Student: The target is a polyprotein from Peronospora matthiolae, possibly just one domain of it: MLNCEEKDPNMENRPYRSLAGSLLYVATGARPDIAFAVGRLSRHLKKPSEEHWNAAIRVLRYLKSTATHGICYRSKPGGLKLSAFSNTDWGSDKDNRHSTSGVMVMVNDSLVIFKSKLQSSVSLSTAEAECVALSLCIHDIMCTKSLLMKMKVKIDAPVIVYEDNQSGIAIAKIKGCQSRARHIDIRYYFVRDRVKAKMIQLEHIETKFQLADFLTKAISTSKFQSLVAKTSVGDF

The starting minibinder is: NHHEERLRRRNALVIEVFRLVFLKQQRRKERGADPDDEEEVQRDLAALEARIKELQEKYGYKLAVTRDDVREAMLA

A model of the two together, with the target as the first chain:
């Protein structure tokens, strides 16, 4: 297939796949601040453009200028508390109209899980998109809790999941919207059962305090810095 | 205050060990690692156990987690 093997001549000396792979490794390991941007760049490994290369280089230069930034793991006496943030940017990908899930799991004030994940299918509503993100978040919470309990760490229930969208909160309560529940009812029941069992508690927060916001969309530098300051990402 | 210091060390160790296991899980998913490739699973698991042992020595605390517990979490 000649088109699959065709290369942009401006890209001959620009190993985009290697650069994007290295950026993804850093993003998922220690840099939630670049996770959304690098996730987008990783979608162009087959036919990267000069614009994609220049964007990847900008991320690399940003990392170089912030080389001392990373996730700080603070030790404190007392019990460990598990909490999380779940966010969605519904239909944010203008080309594919897929939603992006943003998930953060915290142990005390230390960030231990973060994900910026393009949903594999198109959500037909904000509520559906939030349900997908909540399902991912709760799954990560359950895996986190399971490993912590095997290490003999007491984890208080319920685990608080912060949500800034009221339709996401309504999913757990199933307040008179049965027709919508049917088409994604496995996810609705999964979320609802965890809330009913008091394993999870959904709490509303104002959008300006939604820490997972920078995992779902590009945001202004000032908003980004404000949100990152509230996570454990910072100077070592 | 000896109890507080021991609990502080345990908590730091727990957070770091959890992060190690989660990162290995994420790396396996990113490269499309086959959970049925037992040789690769055992290599990844051995690497995790070596790092966990180093962290336990660093913090002077031993976790009750088993190899099977770590394997289950890594492959989740």
């Amino acid at each position: 297939m000649l088109n699959c093997e065709e290369k942009d001549p401006n890209m001959e000396n620009r190993p985009y796949r290697s650069l994007a792979g290295s950026l993804l490794y850093v993003a998922t390991g220690a840099r939630p601040d670049i996770a959304f941007a690098v996730g987008r760049l990783s979608r162009h490994l087959k036919k990267p453009s000069e614009e994609h290369w220049n964007a990847a280089i900008r991320v690399l230069r940003y990392l170089k200028s912030t080389a001392t930034h990373g996730i700080c793991y603070r030790s404190k006496p007392g019990g460990l508390k598990l909490s999380a943030f779940s966010n969605t940017d519904w239909g944010s990908d203008k080309d594919n109209r897929h939603s992006t899930s943003g998930v953060m799991v915290m142990v005390n004030d230390s960030l231990v899980i973060f994900k910026s994940k393009l949903q594999s299918s198109v959500s037909l509503s904000t509520a559906e998109a939030e349900c997908v993100a909540l399902s991912l978040c709760i799954h990560d919470i359950m895996c986190t809790k399971s490993l912590l309990m095997k290490m003999k760490v007491k984890i208080d229930a319920p685990v608080i999941v912060y949500e800034d969208n009221q339709s996401g909160i309504a999913i757990a309560k199933i307040k008179g919207c049965q027709s919508r529940a049917r088409h994604i009812d496995i996810r609705y029941y999964f979320v609802r059962d965890r809330v009913k069992a008091k394993m999870i508690q959904l709490e509303h927060i104002e959008t300006k305090f939604q820490l997972a916001d920078f995992l779902t969309k590009a945001i202004s530098t000032s908003k980004f810095q404000s949100l990152v300051a509230k996570t454990s990402v910072g100077d070592f | 205050n000896h109890h507080e210091e021991r609990l502080r060390r345990r908590n730091a160790l727990v957070i770091e060990v959890f992060r190690l296991v989660f990162l290995k899980q994420q790396r396996r998913k990113e490269r499309g690692a086959d959970p049925d490739d037992e040789e690769e699973v055992q290599r990844d698991l051995a690497a995790l156990e070596a790092r966990i042992k180093e962290l336990q020595e660093k913090y002077g605390y031993k976790l009750a987690v088993t190899r099977d517990d770590v394997r289950e979490a890594m492959l989740a």

Tutor: All structures and effects on binding here are computed, judged from a model's view of the interface rather than measured.

Student: I only have budget for mutants that improve binding. Does changing the binder's Gln26 to Asn and Arg27 to Glu qualify?

Tutor: It doesn't; predicted binding is flat, so we keep the starting sequence as the working design. Both sit in the first helix. Gln26 grazes target Lys115, whereas Asn rests against target Thr28. Glu27 still touches target Tyr25 but loses arginine's hydrogen bonds to that residue's backbone and to Thr28.

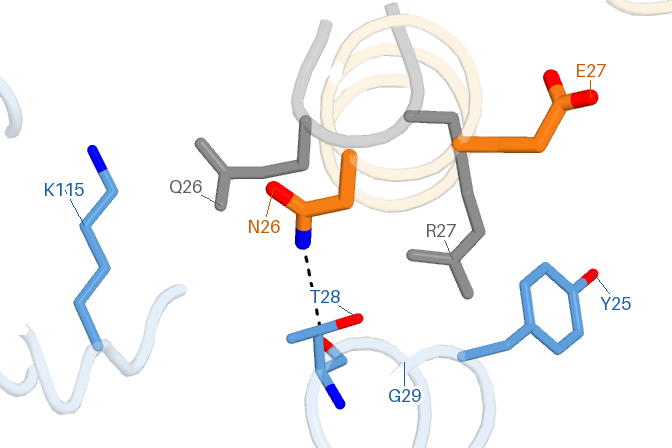
Arg27 to Glu and Gln26 to Asn near target Tyr25, Thr28 and Lys115, with old side chains gray, new ones orange and target residues blue. Throughout, dashed lines are the polar contacts of just the one model drawn; the text goes by what most predictions agree on, which may be fewer bonds.

Student: Is Leu7 to Glu with Ala12 to Leu worth synthesizing for tighter binding?

Tutor: Likely so: it is predicted to bind better and becomes the working design. Both first-helix positions face a target loop. Leu7 merely touches target Gly78, while Glu hydrogen-bonds to its backbone and contacts Pro77. Ala12 hardly reaches target Ser75, but the larger Leu lies against Tyr73, Arg74 and Ser75. Either replacement could be responsible.

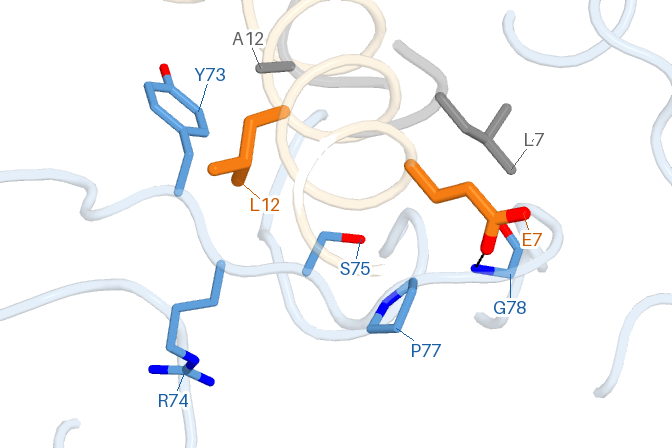
Ala12 to Leu and Leu7 to Glu beside target Tyr73, Arg74, Ser75, Pro77 and Gly78.

Student: Would Glu16 to Val, Arg19 to Leu and Arg27 to Gln make a stronger or weaker candidate?

Tutor: Weaker, the model suggests. Arg19, midway along the first helix, hydrogen-bonds to the backbone of target Thr28, Gly29 and Val112. Leu still touches target Tyr73 and Val112, but its side chain cannot make those bonds. Val16 loses steady contact with Tyr73, and Gln27 with Tyr25 and Thr28, so the blame cannot be assigned from this mutant alone.

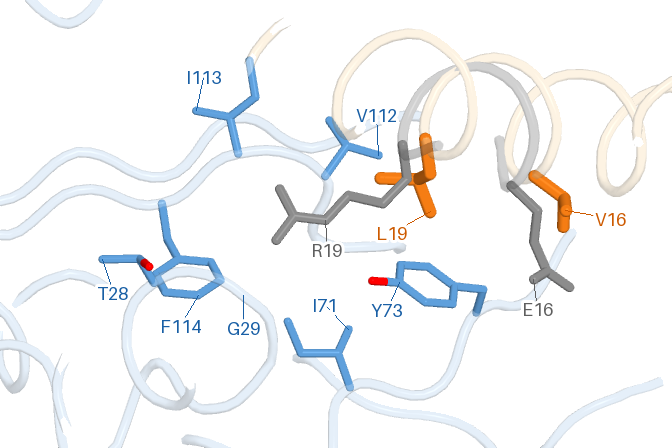
Arg19 to Leu and Glu16 to Val near target Thr28, Gly29, Tyr73 and Val112.

Student: With Glu7 to Arg, Glu16 to Arg and Phe18 to Tyr, would you call the binder stronger or weaker?

Tutor: Much weaker in the prediction, which finds no reliable way to dock it. In the working design, Glu7 bonds to target Gly78, Glu16 touches Tyr73, and Phe18 occupies a mostly hydrophobic pocket lined by target Val112, Ile113, Thr144, Leu147, Leu148 and Met151. Burying a hydroxyl there could be costly, but so could the charge reversals.

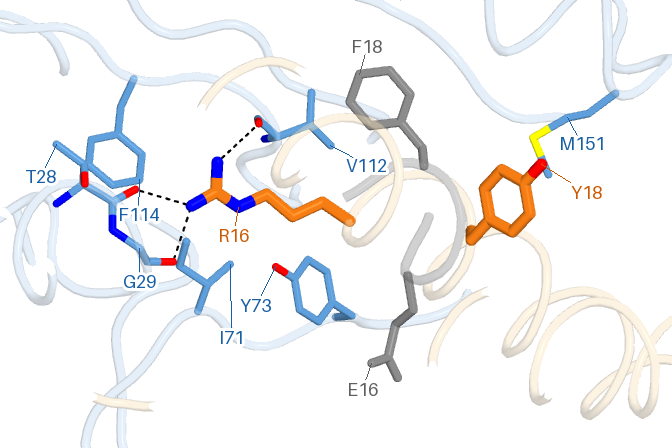
Glu16 to Arg and Phe18 to Tyr with target Tyr73, Val112 and Met151.

Student: Does Arg27 to Tyr qualify for my budget?

Tutor: No; computed binding stays level, and the working design stands. The ring keeps contact with target Tyr25 but gives up arginine's hydrogen bonds to Tyr25 and Thr28. Those bonds appear dispensable.

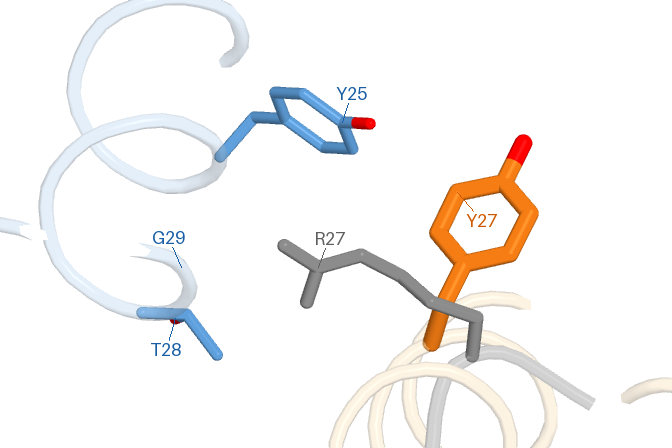
Arg27 to Tyr beside target Tyr25, Thr28 and Gly29.

Student: Is Arg19 to Leu worth making by itself?

Tutor: No, it is expected to bind worse. Again, contact with target Tyr73 and Val112 survives while the bonds to the Thr28, Gly29 and Val112 backbone disappear. Arginine's long side chain ends in hydrogen-bond donors well suited to backbone carbonyls, and hydrophobic contact apparently cannot make up for them.

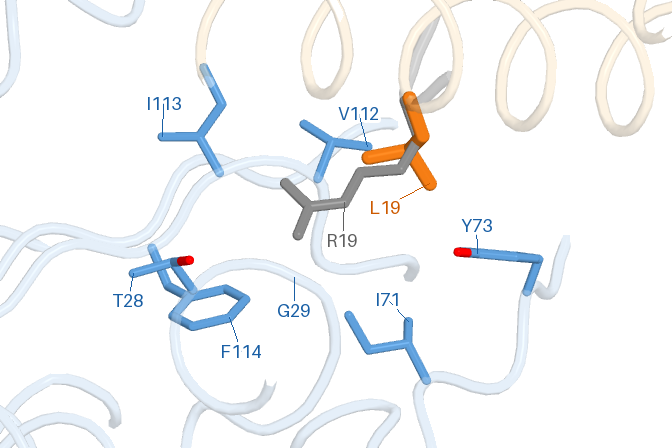
Arg19 to Leu among target Thr28, Gly29, Tyr73 and Val112.

Student: Would Asp69 to Lys be a stronger or weaker candidate?

Tutor: Stronger, by the prediction, so it joins the working design. Asp69, in the third helix, forms a salt bridge with target Lys152, whereas Lys lies against target Lys150. Trading a salt bridge for a like-charged neighbour would usually be unfavorable, and the contacts don't explain the gain.

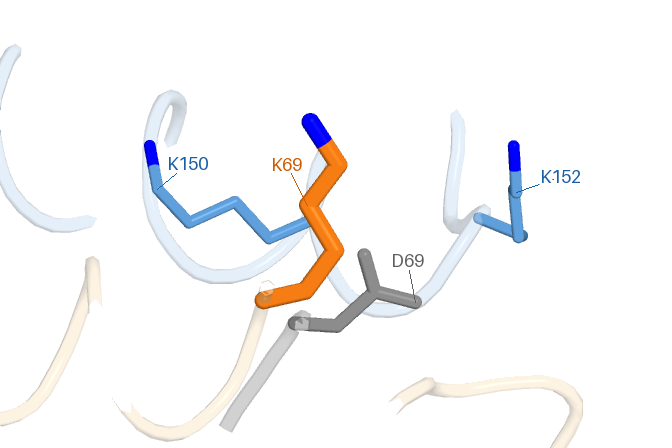
Asp69 to Lys near target Lys150 and Lys152.

Student: If Phe18 became Leu, would the binder be stronger or weaker?

Tutor: Stronger, as modelled, and we carry it forward. Leu keeps the contacts with target Val112, Thr144, Leu147 and Leu148, leaves Ile113 and picks up Met151. Binder Arg19 now also touches target Phe114, and binder Phe22 reaches Thr144 and Leu147. A smaller hydrophobic side chain may let the helix settle more comfortably against the target.

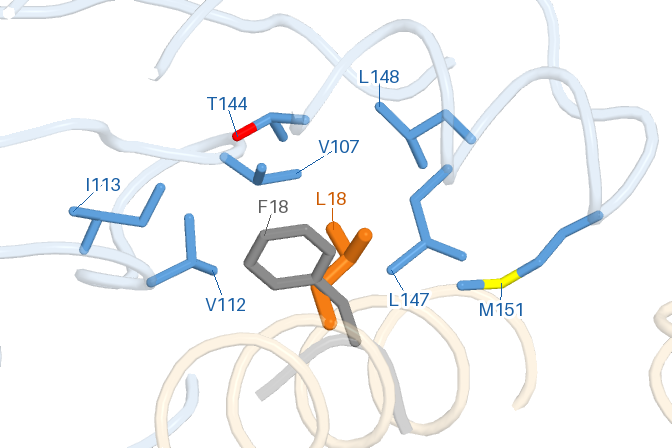
Phe18 to Leu among target Val112, Ile113, Thr144, Leu147, Leu148 and Met151.

Student: Does Glu4 to Pro earn a place in the budget?

Tutor: It doesn't; predicted binding is unchanged, so Glu stays. Both residues rest on target Pro77. Proline disrupts the middle of a helix but is often accepted near its beginning, which may be why it is tolerated here.

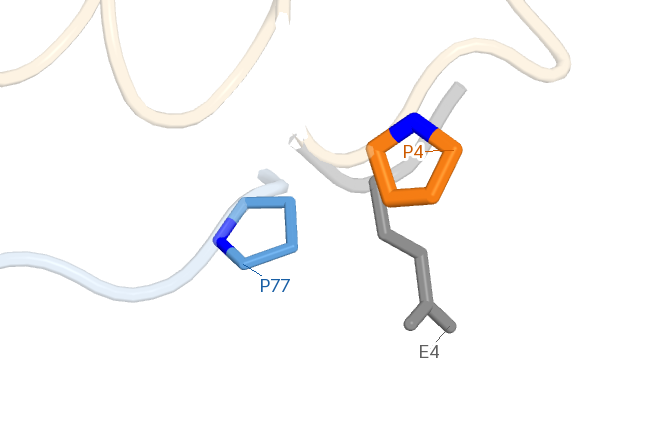
Glu4 to Pro beside target Pro77.

Student: Is Leu18 to Val worth synthesizing?

Tutor: Probably not; modelled binding is about the same, and we keep Leu. The shorter Val still touches target Val112, Leu147 and Leu148, though it no longer reaches Thr144 or Met151. The pocket seems to accept a compact hydrophobic residue without needing every contact.

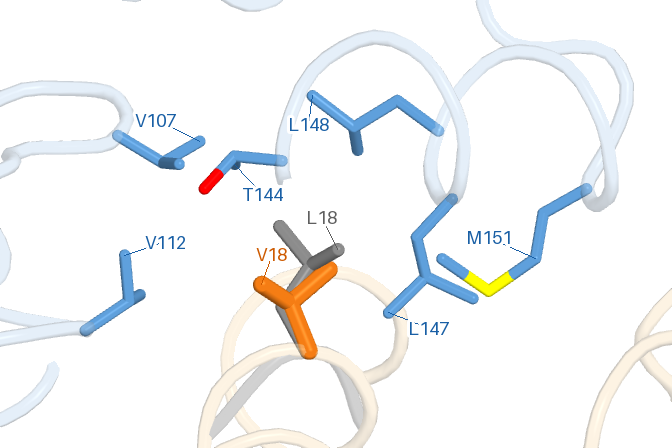
Leu18 to Val among target Val112, Thr144, Leu147, Leu148 and Met151.

Student: Would Glu16 to Gln make a stronger or weaker candidate?

Tutor: Neither; it is predicted to be equivalent, so Glu remains. Gln has nearly the same shape and touches target Tyr73 just as Glu does, suggesting that the negative charge matters little.

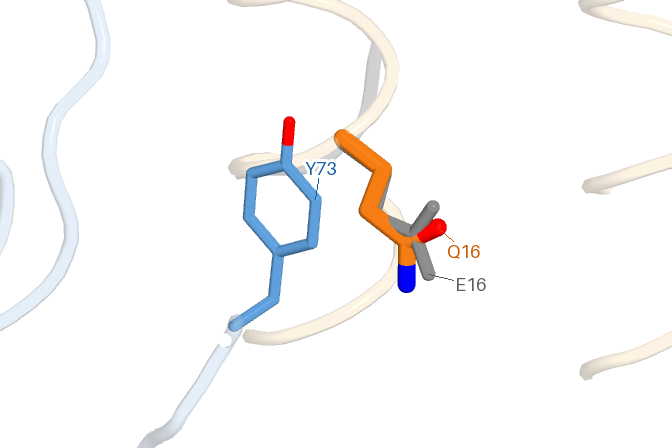
Glu16 to Gln against target Tyr73.

Student: And with Arg19 to Trp, stronger or weaker?

Tutor: Weaker, according to the model. The large ring contacts target Gly29, Ile71, Tyr73 and Val112, but loses Phe114 and all of arginine's hydrogen bonds to the backbone. Bulk seems no substitute for well-placed donors.

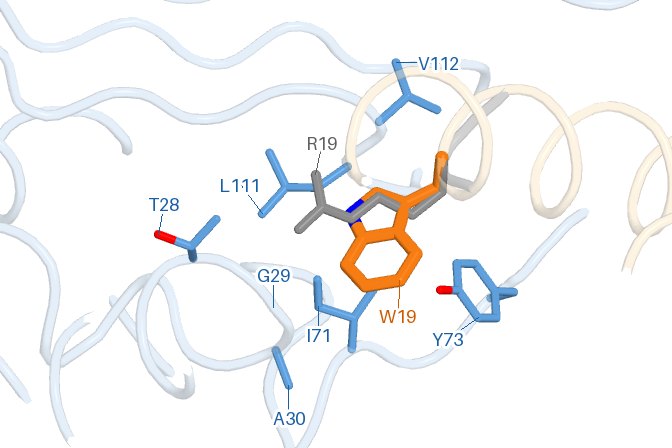
Arg19 to Trp near target Gly29, Ile71, Tyr73 and Val112.

Student: Do Phe22 to Thr, Leu23 to Ser and Leu63 to Trp together qualify for the budget?

Tutor: They don't; predicted binding goes down. In the first helix, Phe22 covers target Ile113, Cys143, Thr144 and Leu147. Thr keeps only Ile113 of these, while adding a hydrogen bond to the Val112 backbone. Leu23 lies on target Thr28 and Gly29, whereas Ser just brushes Thr28. In a binder loop, Trp63 touches target Met151 as Leu did. Lost hydrophobic coverage is a plausible cause, though no replacement is isolated.

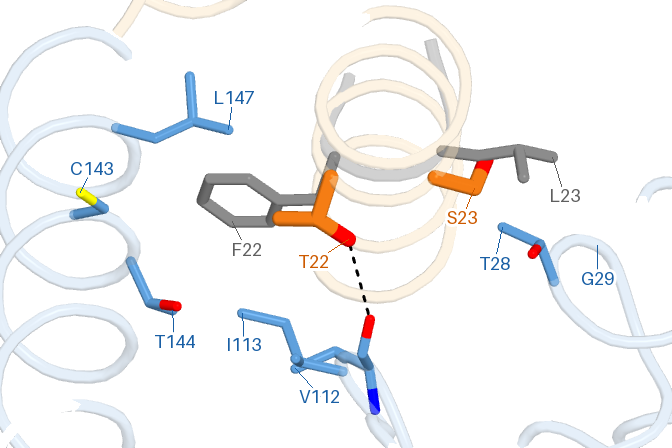
Phe22 to Thr and Leu23 to Ser near target Thr28, Gly29, Ile113 and Leu147.

Student: Is Arg19 to Ile worth making?

Tutor: No, it is predicted to bind far worse. Ile touches target Tyr73 and Val112 but loses Phe114 and the backbone hydrogen bonds. Binder Leu12, Ile15 and Glu30 also lose contacts. Branching close to the backbone suits a helix less well, which may compound the missing bonds.

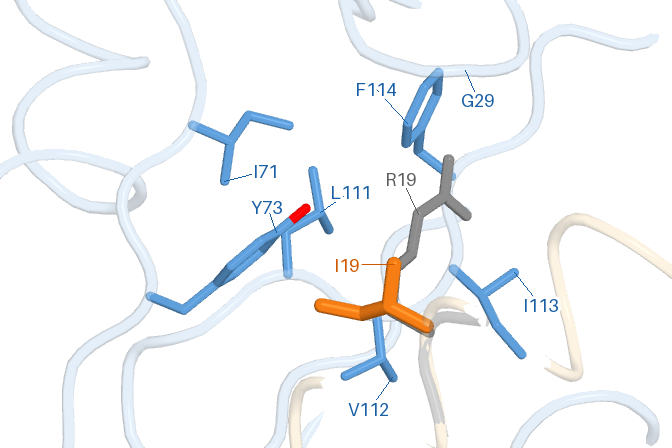
Arg19 to Ile near target Gly29, Tyr73, Val112 and Phe114.

Student: Would Val21 to Met be a stronger or weaker candidate?

Tutor: Neither, by the computed result, so Val stays. Both lean from the first helix onto target Leu147, and methionine's extra length finds no new partner.

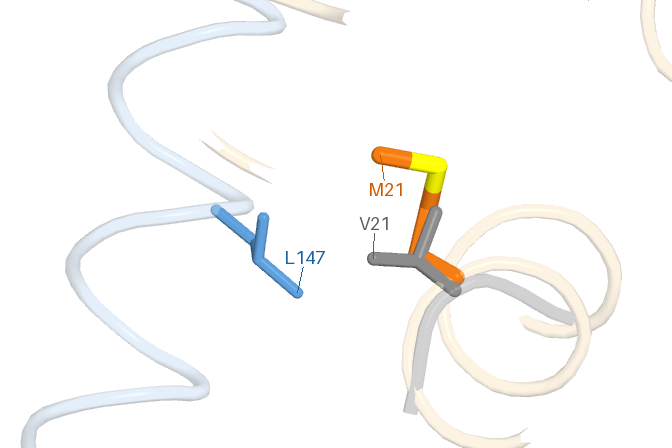
Val21 to Met beside target Leu147.

Student: If Leu18 became Lys, would you call it stronger or weaker?

Tutor: Far weaker in the prediction, with no trustworthy bound arrangement. Leu sits among target Val112, Thr144, Leu147, Leu148 and Met151. Lys would bring a charge into that greasy pocket with no acidic partner, probably a steep cost that Phe, Leu and Val all avoid.

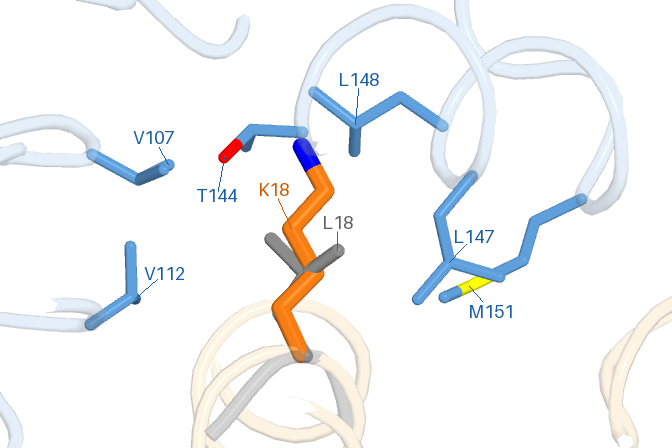
Leu18 to Lys, superimposed on the earlier design's pose, with target Val112, Leu147, Leu148 and Met151.

Student: Does Arg19 to Val qualify for my budget?

Tutor: It doesn't; predicted binding falls sharply. The binder docks differently, with Val19 against target Met151 and Val153, away from arginine's partners Thr28, Gly29 and Val112. This suggests that arginine's hydrogen bonds help hold the helix in position.

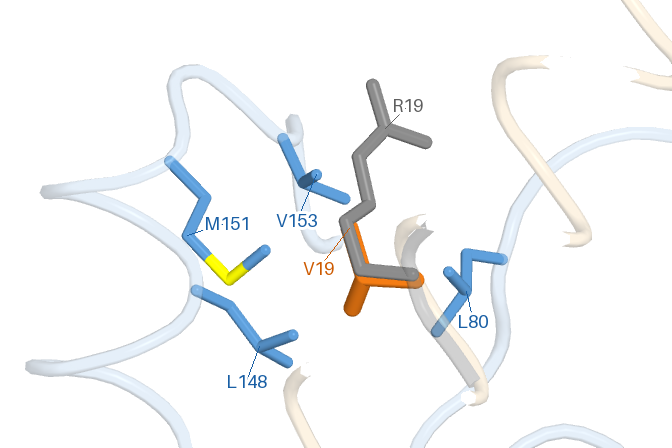
Arg19 to Val, with the old binder superimposed on the new pose, near target Met151 and Val153.

Student: Is the mutant with Leu12 to Gln, Val65 to Met and Lys69 to Asp worth synthesizing?

Tutor: Likely yes; it is predicted to bind better and becomes the working design. Like Leu, Gln12 lies against target Tyr73 and Ser75. It leaves Arg74, but its amide can hydrogen-bond, and bonds appear to the backbone of Tyr73 and Ser75 and to the Ser75 side chain. Met65, in a binder loop, keeps valine's contacts with target Lys150 and Met151. Asp69 forms a salt bridge with Lys150, which Lys only touched. The credit belongs to the combination, especially since Lys alone was earlier favored over Asp.

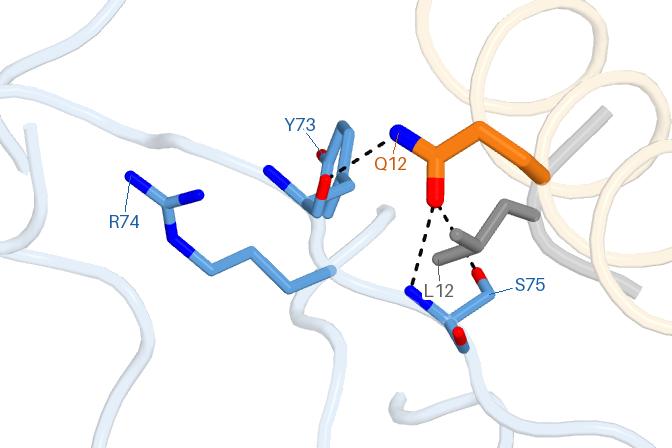
Leu12 to Gln beside target Tyr73, Arg74 and Ser75.

Student: Which design is best overall?

Tutor: That one, which is predicted to bind far better than the start, with a confidently modelled interface. It carries Leu7 to Glu, Ala12 to Gln, Phe18 to Leu and Val65 to Met, with position 69 back at Asp: NHHEERERRRNQLVIEVLRLVFLKQQRRKERGADPDDEEEVQRDLAALEARIKELQEKYGYKLAMTRDDVREAMLA

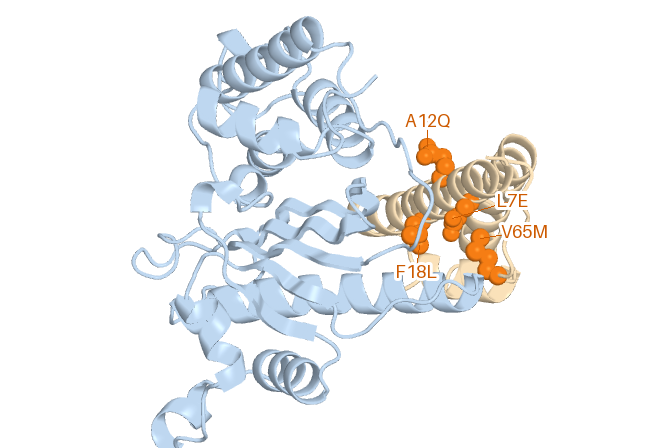
The whole final complex, with the target pale blue, the binder pale orange and side chains that differ from the start as orange spheres.

Student: What does this target want from a binder?

Tutor: The predictions favor a helix anchored by two neighbouring positions. Binder position 18 needs a compact hydrophobic side chain, Leu or Val, for the pocket around target Val112, Leu147 and Leu148. Position 19 wants Arg, bonding to the backbone of target Thr28, Gly29 and Val112. Binder Val14, Ile15, Val21, Phe22 and Leu23 extend the hydrophobic contact around them.

Along the target loop from Tyr73 to Gly78, the favored design uses polar side chains, Glu7, Asn11 and Gln12, to hydrogen-bond with the backbone, though their separate contributions are unknown. Binder positions 4, 16, 21 and 27 tolerate some change, and position 69 shows no simple charge rule.

The predictions argue against Lys at 18 and any hydrophobic substitute tried at 19. With less certainty, because they come in combinations, they also discourage small polar residues at 22 and 23, and Tyr18 together with arginines at 7 and 16.